Side-chain changes in a minibinder designed against a flavin reductase

The target is a flavin reductase from Streptomyces, with the sequence: MNGYAPPAVDDADFRDAMASFPCAVTVVTAYDGTRAHGTTVSAVASLSRNPPLVMVALAEDSELLGIIRKAGRFGINVLADGQEDWARAFAAKGRDKADGIPLSSQGGVPRLPGVPAWMACRVVALTPGGDHVIVQGAVEQAVSDPQPPLVYHQRTFATCTESALHPAGSVR

The starting design is a 64-residue minibinder: GEGESEDDKERRRRIQKFYNIFLRYIAKLKERLAQSSDGKERARLIRTINEATEIAIQLAKQLA

Predicted structure:
């Protein structure tokens, strides 16, 4: 009796609320030996500046999660507007989605060309979170080349434009 | 028999899929390059096109 949680939110209401979140779209990558693997992830966030940490959430049954557990390393490729084909390809069901694809290797992880941000990370913690695992990574390398982002919002791909209340010229 | 295995056919389909993705990406980059007048953006686009093209060439070799 005591300690019983109230019924959780209606599943449809939860998913509709989450659809209102504008999420960055990333491809998280790792090597299984010499074979590249990758999975599209929107559950990515900065966690800490000192030390520099990020977190990604992967489904507990994810093949990539198993690979990351073994490798101890993963890459984050933040996608830009116009890179939605990659987002779809790495979101598709199936194993070995990127096997045989000659992606560049940097920092011991696969890297996609032309992404607005890329990070090479060492795994520092794996924390259960319901049907997912939170992977904390220490960022060892980071490269940025700012571009309009690929955003997932209302179950569709979109991008961002500068706010009308954020004119660069009026600040000068 | 001695023909292409089901694993080899699946790998070929995956390579073809990514080849097409990279070709579309290169086309988008070239279109953006044609519309760009900013030197830093143009240099970035050219470097990215070159890198993506090398990947596409390697994928094409696997399909040959």
């Amino acid at each position: 009796m005591n300690g019983y949680a109230p019924p959780a939110v209606d599943d449809a209401d939860f998913r509709d609320a989450m659809a209102s979140f504008p999420c960055a779209v990333t491809v998280v990558t790792a090597y299984d030996g010499t074979r590249a693997h990758g999975t599209t992830v929107s559950a990515v966030a900065s966690l800490s500046r000192n030390p520099p940490l990020v977190m990604v959430a992967l489904a507990e049954d994810s093949e990539l999660l198993g690979i990351i557990r073994k490798a101890g390393r993963f890459g984050i490729n933040v996608l830009a507007d116009g890179q939605e084909d990659w987002a779809r390809a790495f979101a598709a069901k199936g194993r070995d989605k990127a096997d045989g694809i000659p992606l560049s290797s940097q920092g011991g992880v696969p890297r996609l060309p032309g992404v607005p941000a890329w990070m090479a990370c060492r795994v520092v913690a794996l924390t259960p979170g319901g049907d997912h695992v939170i992977v904390q990574g220490a960022v060892e390398q980071a490269v940025s080349d700012p571009q309009p982002p690929l955003v997932y919002h209302q179950r569709t791909f979109a991008t961002c434009t500068e706010s009308a209340l954020h004119p660069a010229g009026s600040v000068r | 028999g001695e023909g292409e295995s089901e694993d080899d056919k699946e790998r070929r389909r995956r390579i073809q899929k990514f080849y097409n993705i990279f070709l579309r990406y290169i086309a988008k980059l070239k279109e953006r390059l044609a519309q760009s007048s900013d030197g830093k953006e143009r240099a970035r686009l050219i470097r990215t096109i070159n890198e993506a093209t090398e990947i596409a060439i390697q994928l094409a070799k696997q399909l040959a």

Binding has not been measured, and every structure and outcome described here is computed by a predictive model.

The first round makes K17L + S36T + L59M. Binder K17 rests on target A89, L59 lies against target I101 and P102, and S36 occupies a loop with no lasting target contact. Predicted affinity is essentially unchanged, and the starting design remains the running best. L17 loses the A89 contact, T36 stays free, and M59 keeps both of the leucine's partners, suggesting that another nonpolar side chain can serve there.

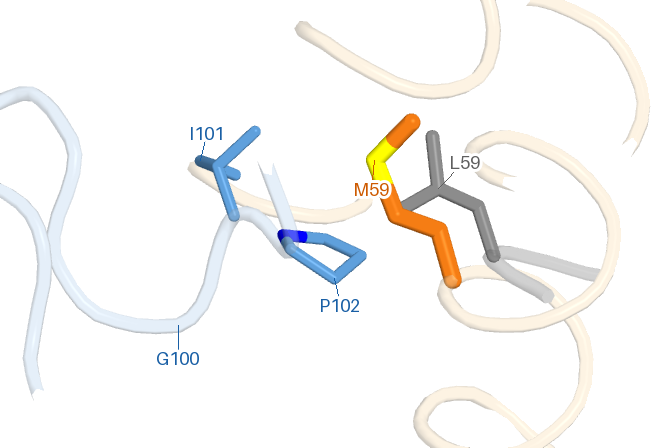
L59M beside target G100, I101 and P102, with the old side chain gray, the new one orange and target residues blue. Throughout, dashed lines are the polar contacts of just the one model drawn; the discussion ignores those that don't recur across predictions.

Round 2 tries F18Y in the first helix, where the phenylalanine sits against target A89, F90 and I101. The variant is predicted to bind more weakly and is dropped. Y18 exchanges F90 for target K97, hydrogen bonding to its backbone, while binder E51 loses its bond to target S104. The added hydroxyl probably draws the ring away from a good nonpolar fit.

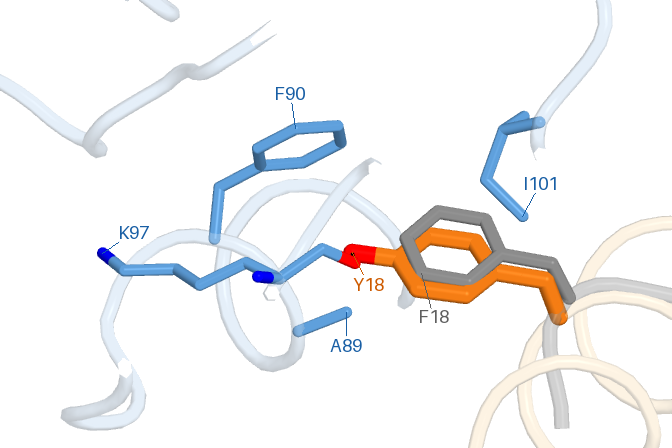
F18Y among target A89, F90, K97 and I101.

In round 3, L59R replaces the second-helix leucine that touches target I101 and P102. Predicted affinity decreases sharply, so leucine stays. The model cannot place this binder reliably, leaving no new contacts to interpret. Since methionine is accepted here, the likely problem is a charge set against a nonpolar surface.

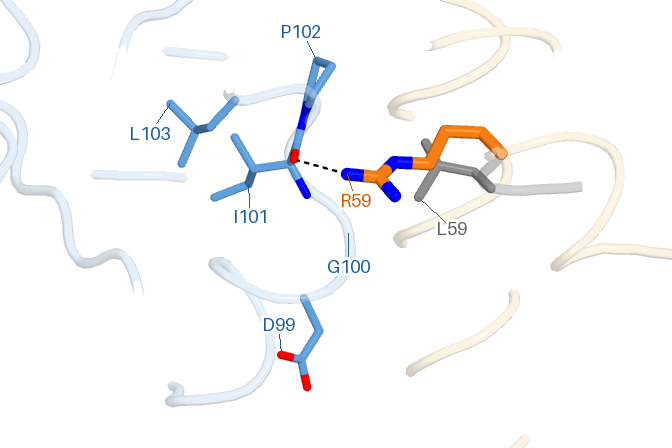
L59R near target residues D99 to L103.

Round 4 combines R11K + I15F + I21T in the first helix. R11 forms a salt bridge with target D99, I15 touches target G100, and I21 touches target D85. The combination ranks lower and is discarded. The binder shifts, bringing K11 against target D99 and G100, F15 against P102, and T21 against D85 and W86. Binder R14 moves its salt bridge from D99 to D96, while F18 and F22 leave target F90 and P113, respectively. Disturbed aromatic packing may explain the loss, but no single change can be blamed.

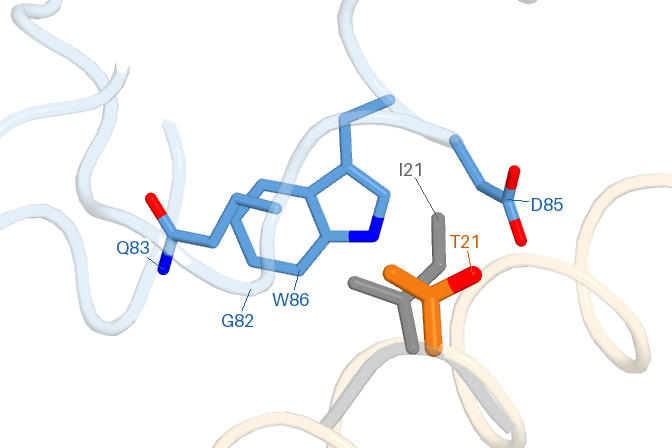
I21T with target G82, Q83, D85 and W86, the old binder overlaid on the new pose.

Round 5 makes K17P + I55V + Q58A. Beforehand, K17 touches target A89, I55 spans target P102 and P113, and Q58 leans on P102. The set is predicted to be tolerated, without gain, and is not kept. V55 and A58 both still reach P102, although V55 misses P113 and P17 has no steady partner. These positions appear forgiving, even though proline usually strains a helix.

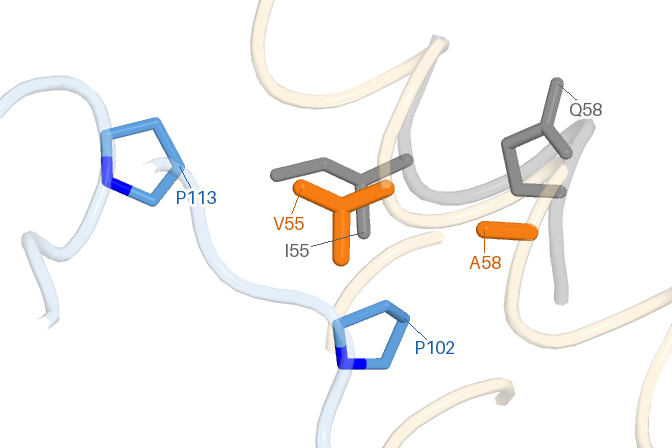
I55V and Q58A with target P102 and P113.

Round 6 introduces R14E + K28Q + R32W along the first helix. R14 pairs with the charge of target D99, lies against K97, and hydrogen bonds to the backbone of D96 and D99. K28 bonds to the backbone of target G82, and R32 grazes target D81 and Q147. By the model, this variant is much less likely to bind, and it is rejected. No dependable pose emerges. Repulsion between E14 and the target's aspartates is plausible, though the other changes may contribute.

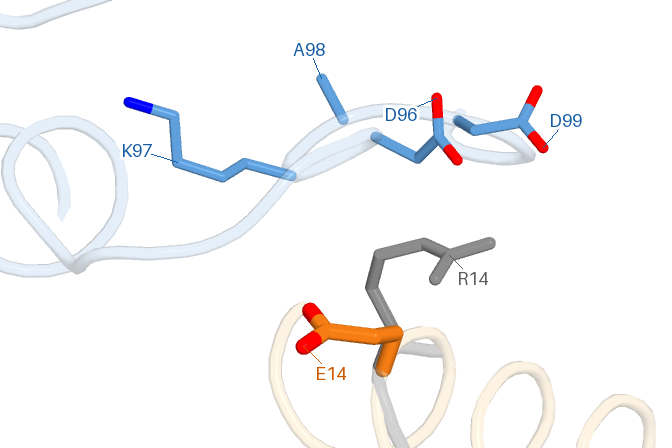
R14E beside target D96 to D99, the variant overlaid on the earlier pose.

Round 7 tests F18M, replacing the ring that meets target A89, F90 and I101. The design ranks about level with the running best, which stands. M18 retains F90 and I101, so nonpolar bulk seems to matter more here than aromaticity. Binder R14 loses its salt bridge and hydrogen bond to target D99 at no evident net cost.

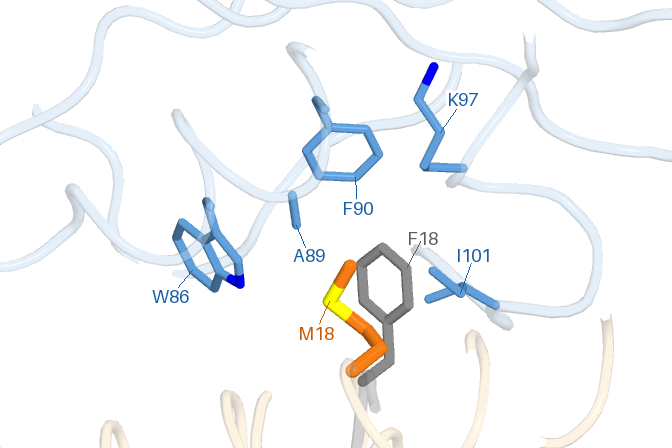
F18M among target W86, A89, F90, K97 and I101.

In round 8, F22Y alters the ring one helical turn along, which contacts target W86 and P113. The change is predicted to be damaging and is not retained. Y22 keeps both partners, but binder Y25 and E51 lose hydrogen bonds to target P113 and S104, while binder R44 and R47 gain polar contacts with target P146 and D145. The hydroxyl may suit this nonpolar site poorly, although the contacts give no clear explanation.

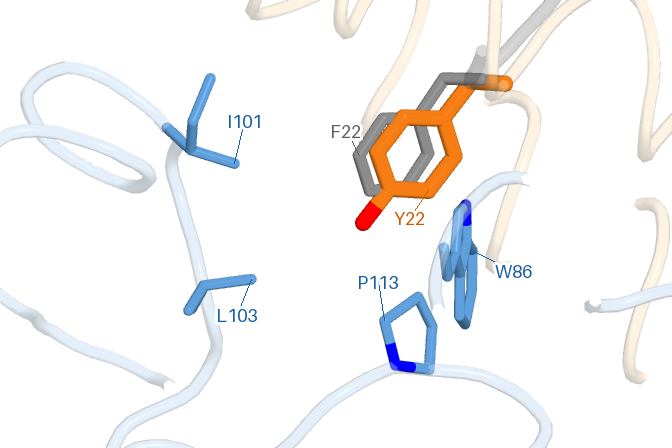
F22Y among target W86, I101, L103 and P113.

Round 9 makes E31A at a first-helix position with no persistent target contact. Predicted affinity holds steady, and the running best is unchanged. A31 also stays clear of the target, which probably explains the indifference.

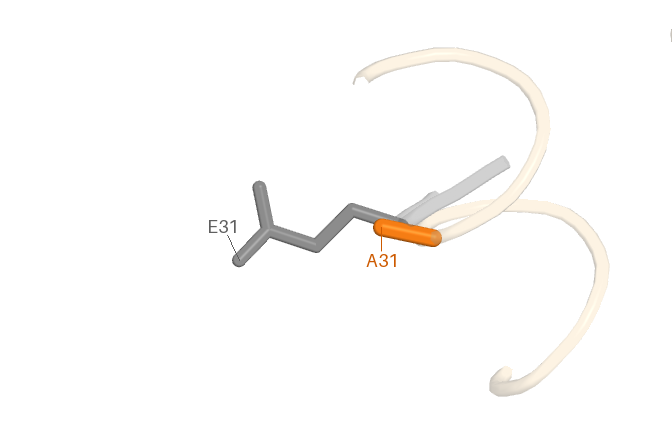
E31A, with no target residue near enough to draw.

Round 10 takes K17L alone, replacing the lysine that rests on target A89. It is predicted to be tolerated but is not adopted. L17 only brushes A89, suggesting that this contact contributes little.

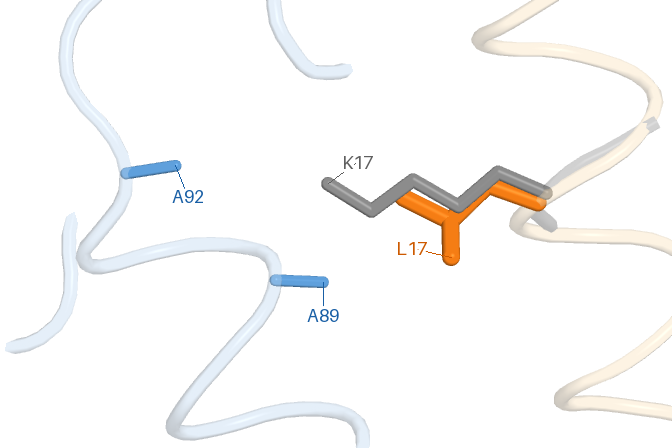
K17L near target A89 and A92.

Round 11 tries Y25H. The tyrosine lies against target Q83 and W86 and hydrogen bonds to Q83 and the backbone of P113. This variant is predicted to bind more tightly and becomes the running best. H25 preserves the packing but bonds to target D85 instead, while binder R32 settles against target Q147 and binder T48 leaves target G114. The smaller ring's bond to an acidic partner may account for the gain in this background.

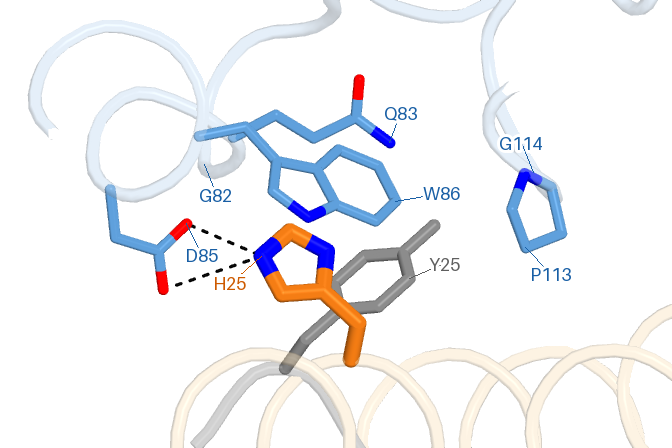
Y25H among target G82, Q83, D85, W86, P113 and G114.

Round 12 adds F18Q + F22Y + R32W to that design. F18 contacts target A89, F90 and I101, F22 contacts target W86, L103 and P113, and R32 touches target Q147 and forms a salt bridge with D145. The result ranks far lower and is abandoned. Its placement is too uncertain to assign contacts. Making both phenylalanine positions more polar is a likely cause, though the effect of R32W cannot be separated.

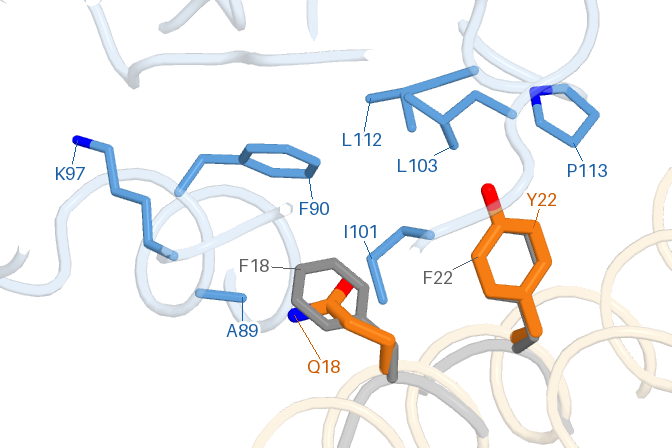
F18Q and F22Y overlaid on the earlier pose, with target residues including F90, I101, L103 and P113.

In round 13, T48N replaces a second-helix threonine that now rests on target P113. Predicted affinity decreases, and the running best keeps threonine. N48 contacts target G114 instead, so lost packing against the proline may be the cost in this setting.

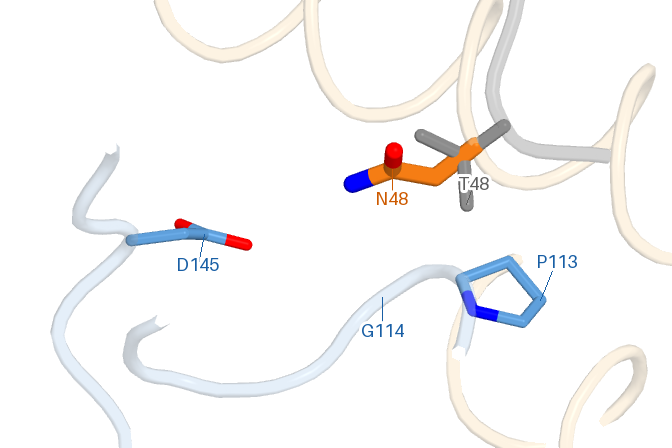
T48N near target P113, G114 and D145.

Round 14 makes R11H + H25Y + T48N. In the running best, R11 skims target G100, H25 lies against target Q83 and W86 and bonds to D85, and T48 touches target P113. The combination is predicted to be advantageous and becomes the running best. Y25 regains its bond to Q83, while H11 and N48 make only glancing contacts. Binder K28 gains a salt bridge with target E84 and packing on G82, and binder K17 returns to target A89, but binder R32 and R44 lose salt bridges to target D145. Because tyrosine at 25 and asparagine at 48 each rank lower in the earlier single comparisons, their effects may depend on the surrounding sequence. The contacts do not single out a responsible change.

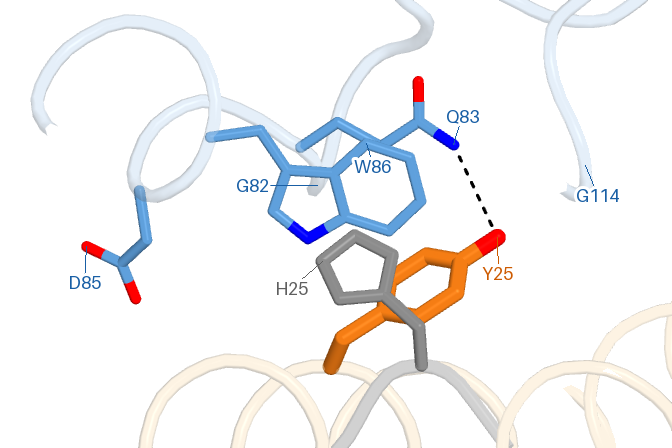
H25Y among target G82, Q83, D85, W86 and G114.

Round 15 applies H11R + K17Q + L59M. H11 lightly touches target D99 and G100, K17 meets target A89, and L59 covers target I101 and P102. The model finds the variant about as likely to bind, so nothing is carried forward. R11 restores the D99 salt bridge, Q17 scarcely reaches A89, and M59 packs as leucine does. The restored bridge apparently adds little.

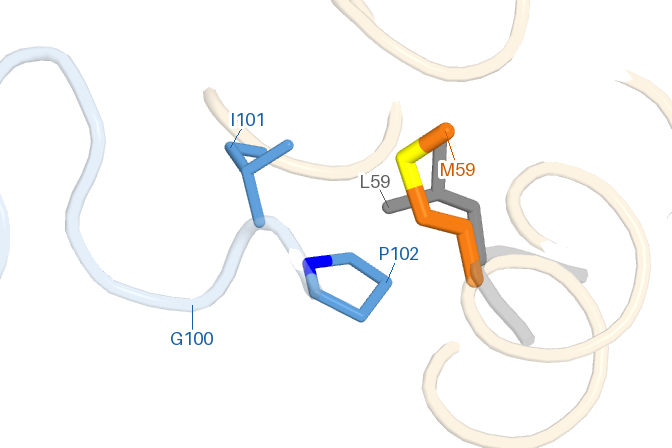
L59M beside target G100, I101 and P102.

Round 16 tests Q35A, at a first-helix glutamine without a stable target partner. The ranking hardly moves, and glutamine is kept. A35 likewise makes no lasting contact, consistent with a position outside the interface.

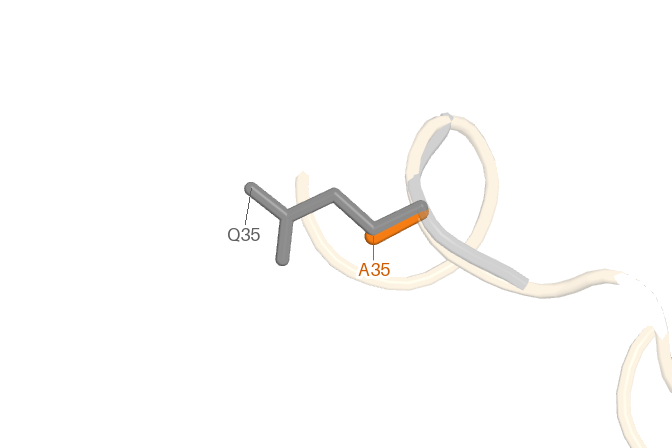
Q35A, with no target residue within drawing distance.

Round 17 combines F18Y + I21Y + I55E. F18 sits against target A89, F90 and I101, I21 against target D85 and W86, and I55 against target P102 and P113. The variant is predicted to bind far more weakly and is set aside. The model finds no convincing arrangement for the complex. F18Y is unfavorable alone, and a larger ring at 21 or a charge facing the prolines may compound it.

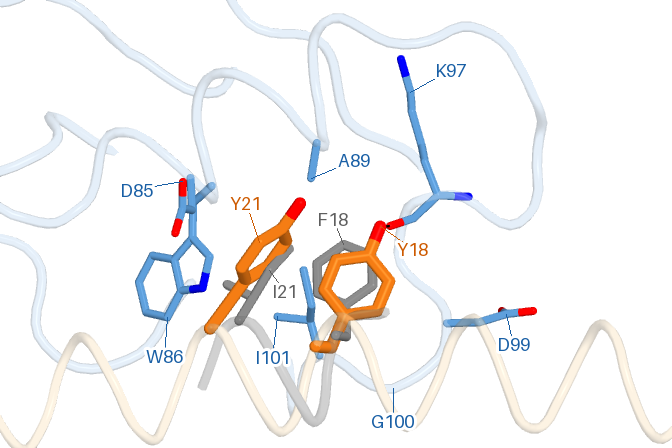
F18Y and I21Y with target residues including D85, W86, A89, K97 and I101.

The best design overall comes from round 14. It differs from the start only by R11H + T48N, yet ranks far higher, a gain that the faint contacts of these residues do not explain. Its interface is predicted with confidence, and its sequence is: GEGESEDDKEHRRRIQKFYNIFLRYIAKLKERLAQSSDGKERARLIRNINEATEIAIQLAKQLA

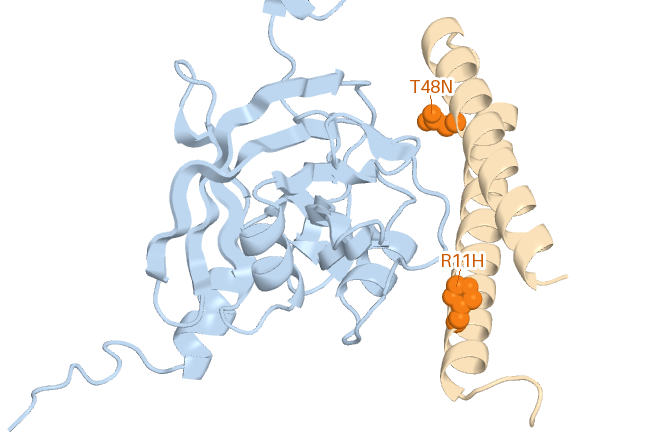
The final complex, with the target pale blue, the binder pale orange and the side chains changed by R11H + T48N as orange spheres.

Against this target, the predictions favor a nonpolar center, with binder F18 on target A89, F90 and I101, F22 on W86 and P113, I21 on D85 and W86, and I55 and L59 across I101, P102 and P113. Methionine is tolerated at 18 and, alongside other changes, at 59, as is valine at 55. Position 25 suits a ring that can both pack and hydrogen bond, either tyrosine or histidine depending on context.

Around that center, the favored design sets basic side chains against the target's acids: binder R14 with D99, R24 with D85, K28 with E84, R32 with D81 and R47 with D145, although none is tested alone. Binder positions 17, 31, 35, 36 and 58 appear permissive. The predictions argue against a hydroxyl on the ring at 18 or 22 and strongly against arginine at 59. On the weaker evidence of combined changes, they also discourage glutamine at 18 and acidic residues at 14 or 55.